# Design review: a nanobody against a Clostridiaceae DUF177 protein

An arginine on a β-strand gave this site its character, offering both a long side chain to pack against and hydrogen-bonding groups. It belongs to the target, a DUF177 domain-containing protein from a Clostridiaceae bacterium, and the binder was a 124-residue nanobody (VHH). Every structure and binding outcome described here was predicted by computation, and none was measured.

Target sequence: MKQHITPEDLLKLNGSQVLNLRDMWMPKPNTMAMARICKDVINDEYDTIVFVIGEVIVQEHSTRLVLRRLVPAGDIDMDQDLELPEGNGDDMELSEGNGDEEFSFEYSEPDQFFSKDDCLPVLNIGQIIEMLNHVKYGQDGFSIFIPPVRRIVGDSGSKVVNSTEMEFEEEELCDALWNALVEFL

Starting binder: QVQLQESGGGLVQAGGSLRLSCTTSGRTDGISARSWFRQAPGEEREFVGAIMRPGGRTYYADSVKGRFTISRDNAKNTFYLQMNSLKTEDTAVYYCAAKDYNPFDKGSPPYYYWGQGTQVTVSS

In silico complex, binder last:
């Protein structure tokens, strides 16, 4: 059973859907995110990084969130995690702010910190269900139908149905839930 | 939507230094990069360098690498071009720009907002 959406699922969203998904997302430790990191600004070449969130950092005097990647033990010591990430570039500075600011880091190897504004959530089934309760699709409740384990060609897949009988059906429950959410992004 | 204003241009002798400033205003939540371009008379506008929003990574054209440095001060909504070891070939109108590009929306082309430009003249 598919447990979470994929980078490919997220890359099918349009710009409005991206912004709406990001706005309704509250990042939490031990959940997954995807970042797109520029390799070549002239040719718009980007790498995709999927990571587990280790820490959510709230920047002072700002509504911006910074996501710290959970790293394997021994890669980064706690002393380097106190407050201010250290950049590798000579022109990298963190500035003191009096309002909404763009928070920035010099990304190093391994990439450790990501602005929420450069990420999307790699949602699991539970996160999608929670989000559906916050959009029109699920505000009056919805039902999930899981087919029996027996295999018969042409049988119905997993199905999600709301109070107005709007249905989404897929082989994977995760995909049915995701398709219902995307319709309302 | 995004407005940009350059300052700090002027006349400088070869080998000297100059710092350009670009102040941004308006809505910046879609801006993926803050960039410097330049245009010499009779030439096309050329890329000088950029600083990316995620992580502050910088990129430079080969002709300025090692001599020019881009930085930003988010508290002042300003980013800078520090130009050192200036050459007469660096003489141009310098433009700051803000790139609106969403790497999650593969159907959207990038769009640039431009400043009005500031003249930099390097005398021998």
């Amino acid at each position: 059973m598919k447990q979470h959406i994929t980078p490919e699922d997220l890359l099918k969203l349009n710009g409005s859907q991206v912004l709406n998904l990001r706005d309704m997302w509250m990042p939490k430790p031990n959940t997954m995110a995807m970042a797109r990191i520029c390799k070549d600004v002239i040719n718009d070449e980007y790498d995709t990084i999927v990571f587990v969130i280790g820490e959510v950092i709230v920047q002072e005097h700002s509504t911006r969130l910074v996501l710290r990647r959970l790293v394997p033990a021994g890669d980064i010591d706690m002393d380097q995690d106190l407050e201010l990430p250290e950049g590798n570039g000579d022109d990298m500075e963190l500035s003191e702010g009096n309002g909404d600011e763009e928070f920035s880091f010099e990304y190093s190897e391994p990439d450790q910190f990501f602005s929420k504004d450069d990420c999307l959530p790699v949602l699991n089934i539970g996160q999608i269900i929670e989000m559906l309760n916050h959009v029109k699709y699920g505000q009056d409740g919805f039902s999930i139908f899981i087919p029996p384990v027996r295999r018969i060609v042409g049988d119905s897949g997993s199905k999600v149905v709301n109070s107005t009988e709007m249905e989404f059906e897929e082989e994977e429950l995760c995909d049915a839930l995701w398709n219902a959410l995307v319709e309302f992004l | 939507q995004v407005q940009l204003q350059e300052s700090g241009g002027g006349l400088v002798q070869a080998g000297g230094s100059l710092r350009l400033s670009c102040t941004t205003s308006g809505r910046t939540d879609g801006i993926s990069a803050r960039s410097w371009f330049r245009q010499a008379p009779g030439e096309e506008r050329e890329f000088v360098g950029a600083i990316m929003r995620p992580g502050g990574r910088t990129y430079y054209a080969d002709s300025v690498k090692g001599r020019f440095t881009i930085s930003r001060d988010n508290a002042k909504n300003t980013f800078y071009l520090q130009m050192n070891s200036l050459k007469t070939e660096d003489t141009a109108v310098y433009y700051c720009a803000a790139k609106d590009y969403n790497p999650f929306d593969k159907g959207s082309p990038p769009y640039y907002y431009w400043g009005q430009g500031t003249q930099v003249t390097v005398s021998s």

Numbering is sequential along each chain and follows no antibody scheme. In the starting model, the binder's CDR3 lay against that arginine, target Arg36, and reached nearby Asp44 and Tyr46. CDR2 met target Cys38, Val41 and Asp118, while the binder's framework residue Phe47 covered target Val41 and Ile42. Each round was compared with its parent, the best design up to that point.

## 1. p.Gly56Phe/p.Arg57Tyr

The p.Gly56Phe/p.Arg57Tyr pair in the binder's CDR2 weakened predicted binding. In the parent, Gly56 had only grazed target Glu106, and Arg57 had brushed target Ile37, Cys38, Glu106, Tyr107 and Asp111. The variant could not be placed reliably. Lost glycine flexibility, added bulk or the removal of a positive charge near acidic residues may have contributed, but the two mutations were not tested apart. The parent was kept.

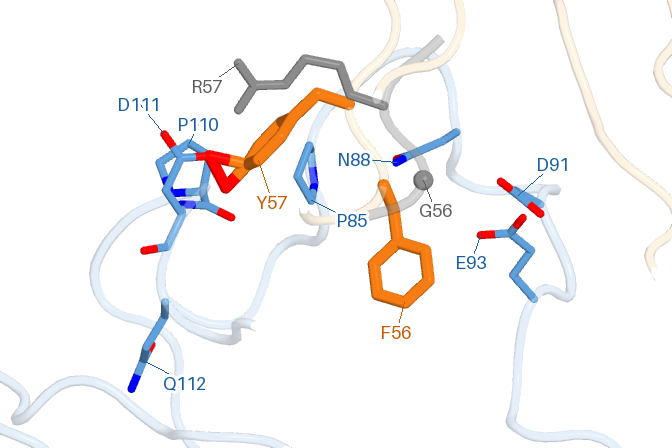
The p.Gly56Phe/p.Arg57Tyr mutations, with old side chains in gray, new ones in orange and target residues, including Pro110, Asp111 and Gln112, in blue. Each close-up shows one of several predicted models, with close polar atoms joined by dashes; the text follows the consensus of the predictions, so the two can differ.

## 2. p.Pro103Gly

In silico, the p.Pro103Gly variant's affinity fell far below the parent's. Pro103, in CDR3, had rested against target Arg36 and Tyr46 while its backbone hydrogen-bonded to Arg36. Glycine gave no dependable pose, probably because it removed the packing surface and loosened the loop. The mutation was dropped.

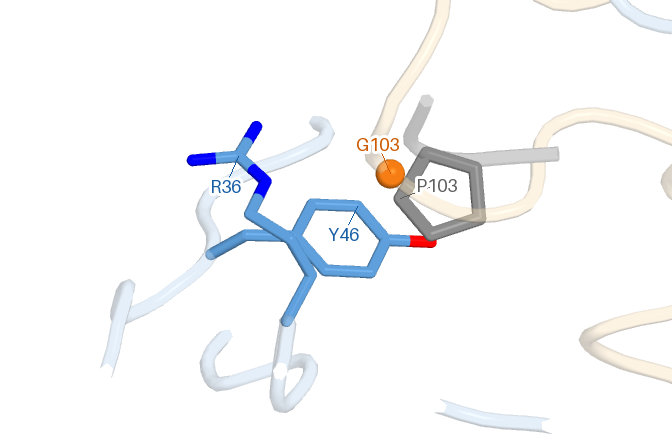
The p.Pro103Gly mutation beside target Arg36 and Tyr46.

## 3. p.Pro54Lys

The predicted outcome for p.Pro54Lys, set against the parent, was a large loss. Pro54 in CDR2 had leaned on target Asp118, a helix residue. Lysine might have paired with that carboxylate, yet no convincing complex emerged. Its long side chain may have fitted poorly so close to the target, whatever its charge. The parent stood.

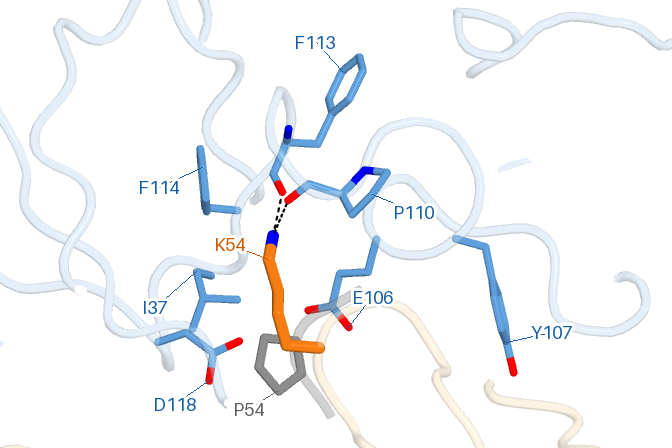
The p.Pro54Lys mutation with target residues including Phe113, Phe114 and Asp118.

## 4. p.Pro103Asp

With p.Pro103Asp, binding was expected to be severely compromised. The binder lost the ring that had packed against target Arg36 and Tyr46, and its placement became uncertain. A nearby arginine did not make an acid favorable, which suggested that this CDR3 position depended more on shape and nonpolar contact than on charge. Proline was retained.

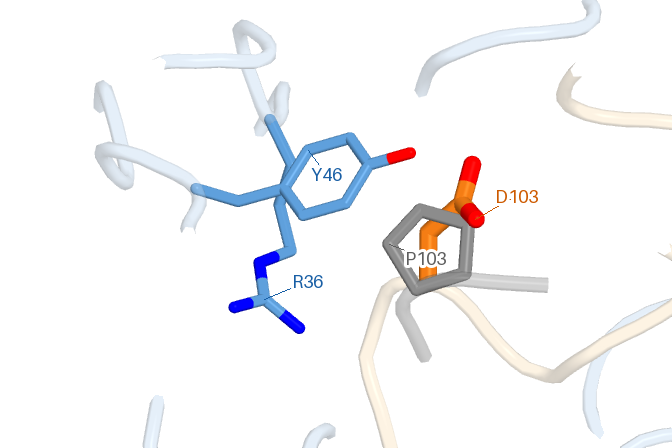
Target Arg36 and Tyr46 around the p.Pro103Asp mutation.

## 5. p.Ala50Tyr

The modelled interface of p.Ala50Tyr was much worse than the parent's. Ala50, at the start of CDR2, had set its methyl group against target Val41, a loop residue also contacted by binder Phe47, Met52 and Tyr59. Tyrosine yielded no trustworthy pose, plausibly because this crowded spot had no room for a ring. Alanine stayed.

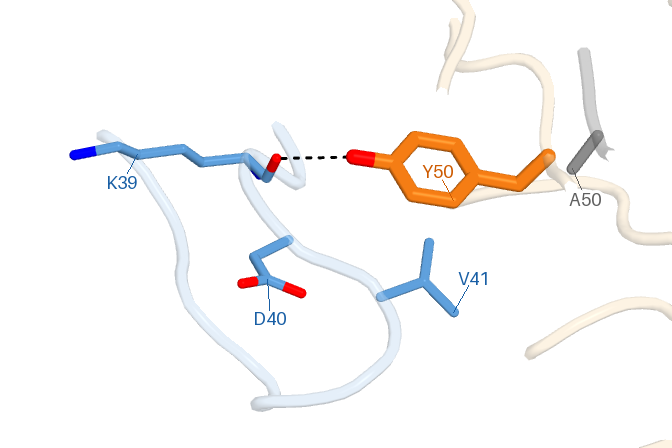
The p.Ala50Tyr mutation near target Lys39, Asp40 and Val41.

## 6. p.Lys106Met

The p.Lys106Met mutation in CDR3 left predicted binding about as it was. Lysine had scarcely reached target Leu11, whereas the nonpolar methionine packed against it. The pose also shifted, so that binder Tyr59 gained packing on target Cys38 while binder Met52 lost its contact with target Val41. These changes may have cancelled out, and the mutation was not carried forward.

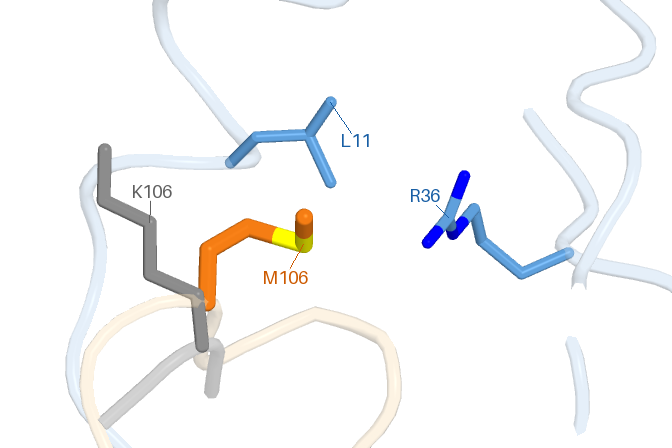
The p.Lys106Met mutation with target Leu11 and Arg36.

## 7. p.Met52Tyr/p.Gly55Phe

The computed affinity of p.Met52Tyr/p.Gly55Phe declined relative to the parent. In CDR2, Met52 had fitted against target Cys38 and Val41, and Gly55 had made only glancing contact with target Glu106. The variant had no reliable pose. Rigid rings may have been harder to accommodate than a flexible methionine and a glycine, though either mutation could have been responsible. Both were discarded.

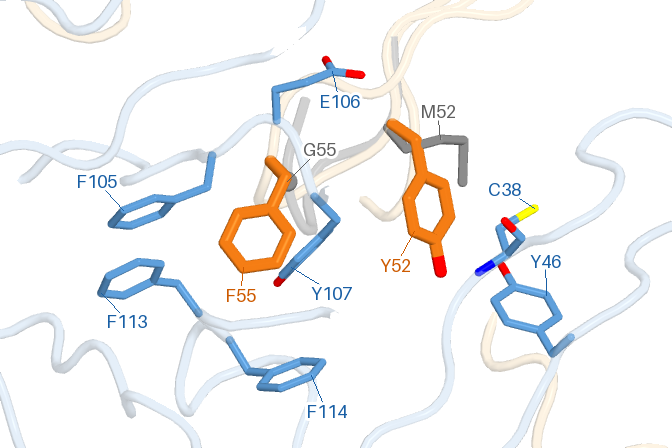
The p.Met52Tyr/p.Gly55Phe variant laid onto the parent's pose, with target residues including Cys38, Tyr46 and Glu106.

## 8. p.Pro103Leu/p.Lys106Tyr

Compared with the parent, p.Pro103Leu/p.Lys106Tyr was a heavy predicted loss. These CDR3 mutations replaced the proline on target Arg36 and Tyr46 and the lysine that skimmed target Leu11, leaving no credible bound arrangement. Leucine is nonpolar but cannot restrain a backbone as proline does. Earlier rounds made position 103 the likelier cause, although tyrosine at 106 was never tested alone. The parent remained.

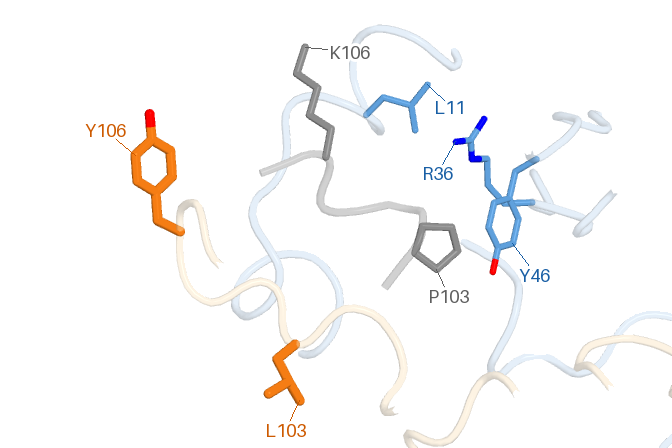
The p.Pro103Leu/p.Lys106Tyr variant laid onto the parent's pose, with target Leu11, Arg36 and Tyr46.

## 9. p.Ser32Asn

With p.Ser32Asn, binding was expected to improve. Ser32 in CDR1 had hardly touched target Tyr46, a strand residue, while asparagine formed a hydrogen bond to it. The slightly longer amide side chain probably supplied the reach that serine lacked. The pose moved as well, adding packing between binder Tyr59 and target Cys38. This variant became the parent.

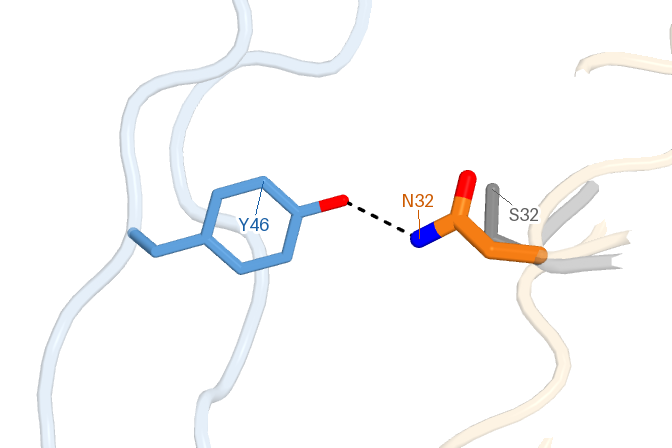
The p.Ser32Asn mutation beside target Tyr46.

## 10. p.Pro103Ala

The predicted interface of p.Pro103Ala was worse than that of the new parent. Despite a shift in pose, alanine kept the backbone hydrogen bond to target Arg36 and the packing on Arg36 and Tyr46, so the contacts did not explain the decline. Proline's rigidity or fuller ring surface may have mattered, consistent with the other replacements here. The mutation was set aside.

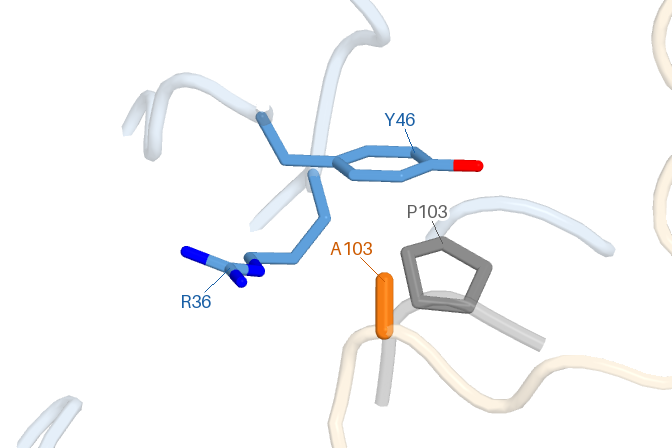
The p.Pro103Ala mutation with target Arg36 and Tyr46.

## 11. p.Asn32Tyr

The p.Asn32Tyr mutation in CDR1 greatly weakened predicted binding. It removed the amide that had hydrogen-bonded to target Tyr46, and the binder could no longer be positioned with confidence. Tyrosine can also form hydrogen bonds, but its hydroxyl sits much farther out. Because the smaller serine had supported a pose, excess bulk seemed the likely problem. Asn32 was kept.

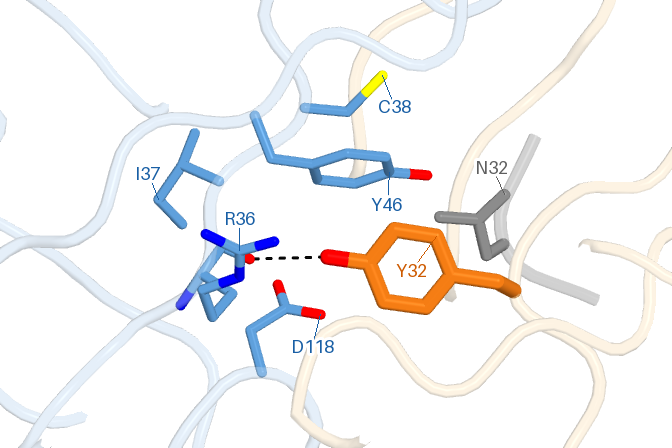
The p.Asn32Tyr mutation among target Arg36, Ile37, Cys38, Tyr46 and Asp118.

## 12. p.Gly55Leu/p.Phe104Gly

The computed outcome for p.Gly55Leu/p.Phe104Gly was a large loss against the parent. Gly55 in CDR2 had no persistent target contact, but Phe104 in CDR3 had nestled among target Val18, Met34, Arg36, Asp118, Cys119 and Leu120. The variant gave no well-defined complex. Emptying that largely nonpolar pocket was the most plausible cause, though a contribution from leucine could not be excluded. Neither mutation was retained.

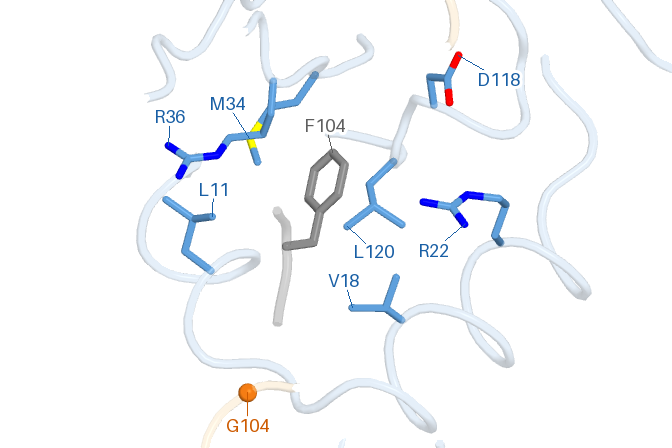
The p.Phe104Gly mutation laid onto the parent's pose, with target residues including Val18, Met34, Arg36 and Leu120.

## 13. p.Pro54Ser

With p.Pro54Ser in place, binding was predicted to improve. In this parent, Pro54 no longer held a steady contact with the target, whereas serine hydrogen-bonded to target Asp118. A short hydrogen-bond donor apparently suited this CDR2 position in a way the long lysine had not. The pose shifted and brought binder Arg53 close to target Arg64, a potentially repulsive pairing that did not erase the gain. Ser54 joined Asn32 in the parent.

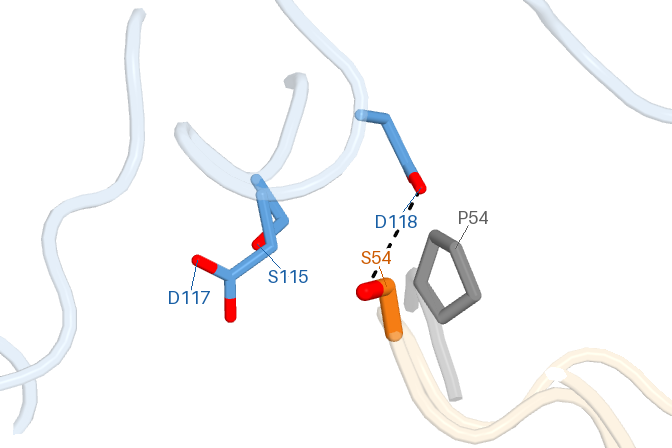
The p.Pro54Ser mutation, with the old binder laid onto the new pose, beside target Ser115, Asp117 and Asp118.

## 14. p.Asp29Leu/p.Gly55Asn

The modelled interface of p.Asp29Leu/p.Gly55Asn was better than the parent's. Neither original residue had engaged the target consistently. Leu29 in CDR1 now packed against target Leu19 on a helix, and Asn55 in CDR2 hydrogen-bonded to target Asp118. As the pose adjusted, binder Ser54 gained a backbone hydrogen bond to target Ser115 and packing on Asp117. Leucine against leucine and an amide against a carboxylate were both sensible matches, but their contributions could not be separated. Both were carried forward.

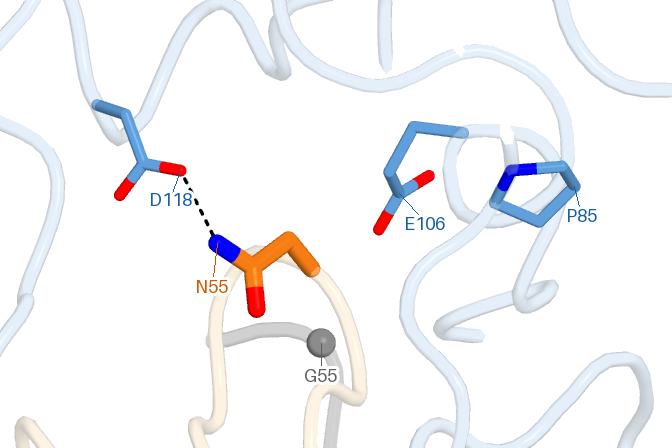
The p.Gly55Asn mutation with target Pro85, Glu106 and Asp118.

## 15. p.Tyr101His

The p.Tyr101His mutation in CDR3 weakened predicted binding. Tyrosine had lain across target Asp44 and Tyr46, while histidine kept only the Tyr46 contact. The smaller, more polar ring probably covered too little of this strand surface. The parent was kept.

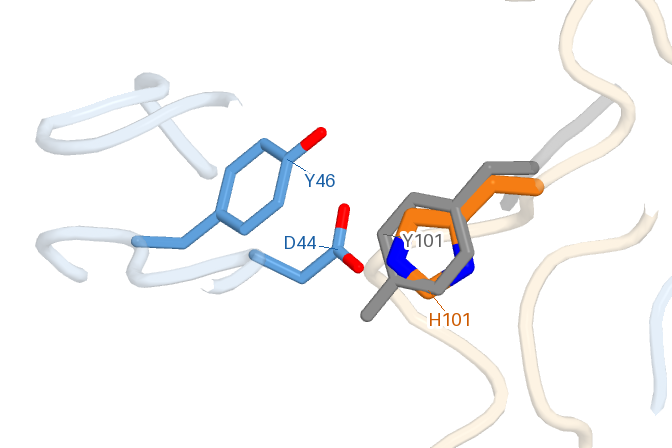
The p.Tyr101His mutation beside target Asp44 and Tyr46.

## The best design

The best design was the round 14 variant, carrying p.Asp29Leu/p.Ser32Asn/p.Pro54Ser/p.Gly55Asn. Its predicted binding ranked far above that of the start, and its interface was modelled with confidence.

Final binder: QVQLQESGGGLVQAGGSLRLSCTTSGRTLGINARSWFRQAPGEEREFVGAIMRSNGRTYYADSVKGRFTISRDNAKNTFYLQMNSLKTEDTAVYYCAAKDYNPFDKGSPPYYYWGQGTQVTVSS

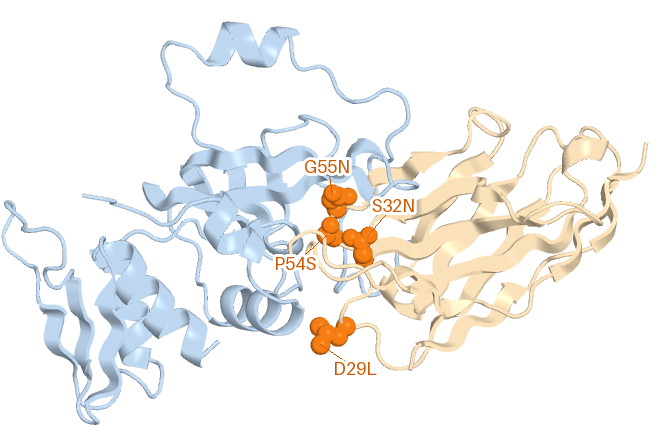
The whole final complex, with the target in pale blue, the binder in pale orange and side chains that differ from the start as orange spheres.

## What this target wants from a binder

The predictions favored a CDR3 with proline at 103 against target Arg36 and Tyr46, phenylalanine at 104 in the pocket around target Met34 and Leu120, and tyrosine at 101 across target Asp44 and Tyr46. Binder Lys99 formed a salt bridge with target Asp44, Asp105 met target Asn14 and Gly15, and Phe47 and Tyr59 packed around target Val41, although these positions were never varied. Beside that valine, the small alanine at binder position 50 was much preferred to tyrosine.

Around this core, the models favored compact polar side chains: asparagine at 32 for target Tyr46 and serine at 54 for target Asp118. Asparagine at 55, also facing Asp118, and leucine at 29, against target Leu19, were supported only as a pair. Binder position 106 accepted lysine or methionine about equally.

The predictions argued against replacing binder Pro103, shrinking Tyr101 or putting tyrosine at 32 or 50. Less directly, paired mutations argued against removing the Phe104 ring or adding aromatic bulk to CDR2. A nearby opposite charge was not enough to justify lysine at 54 or aspartate at 103, where size and shape appeared to count for more.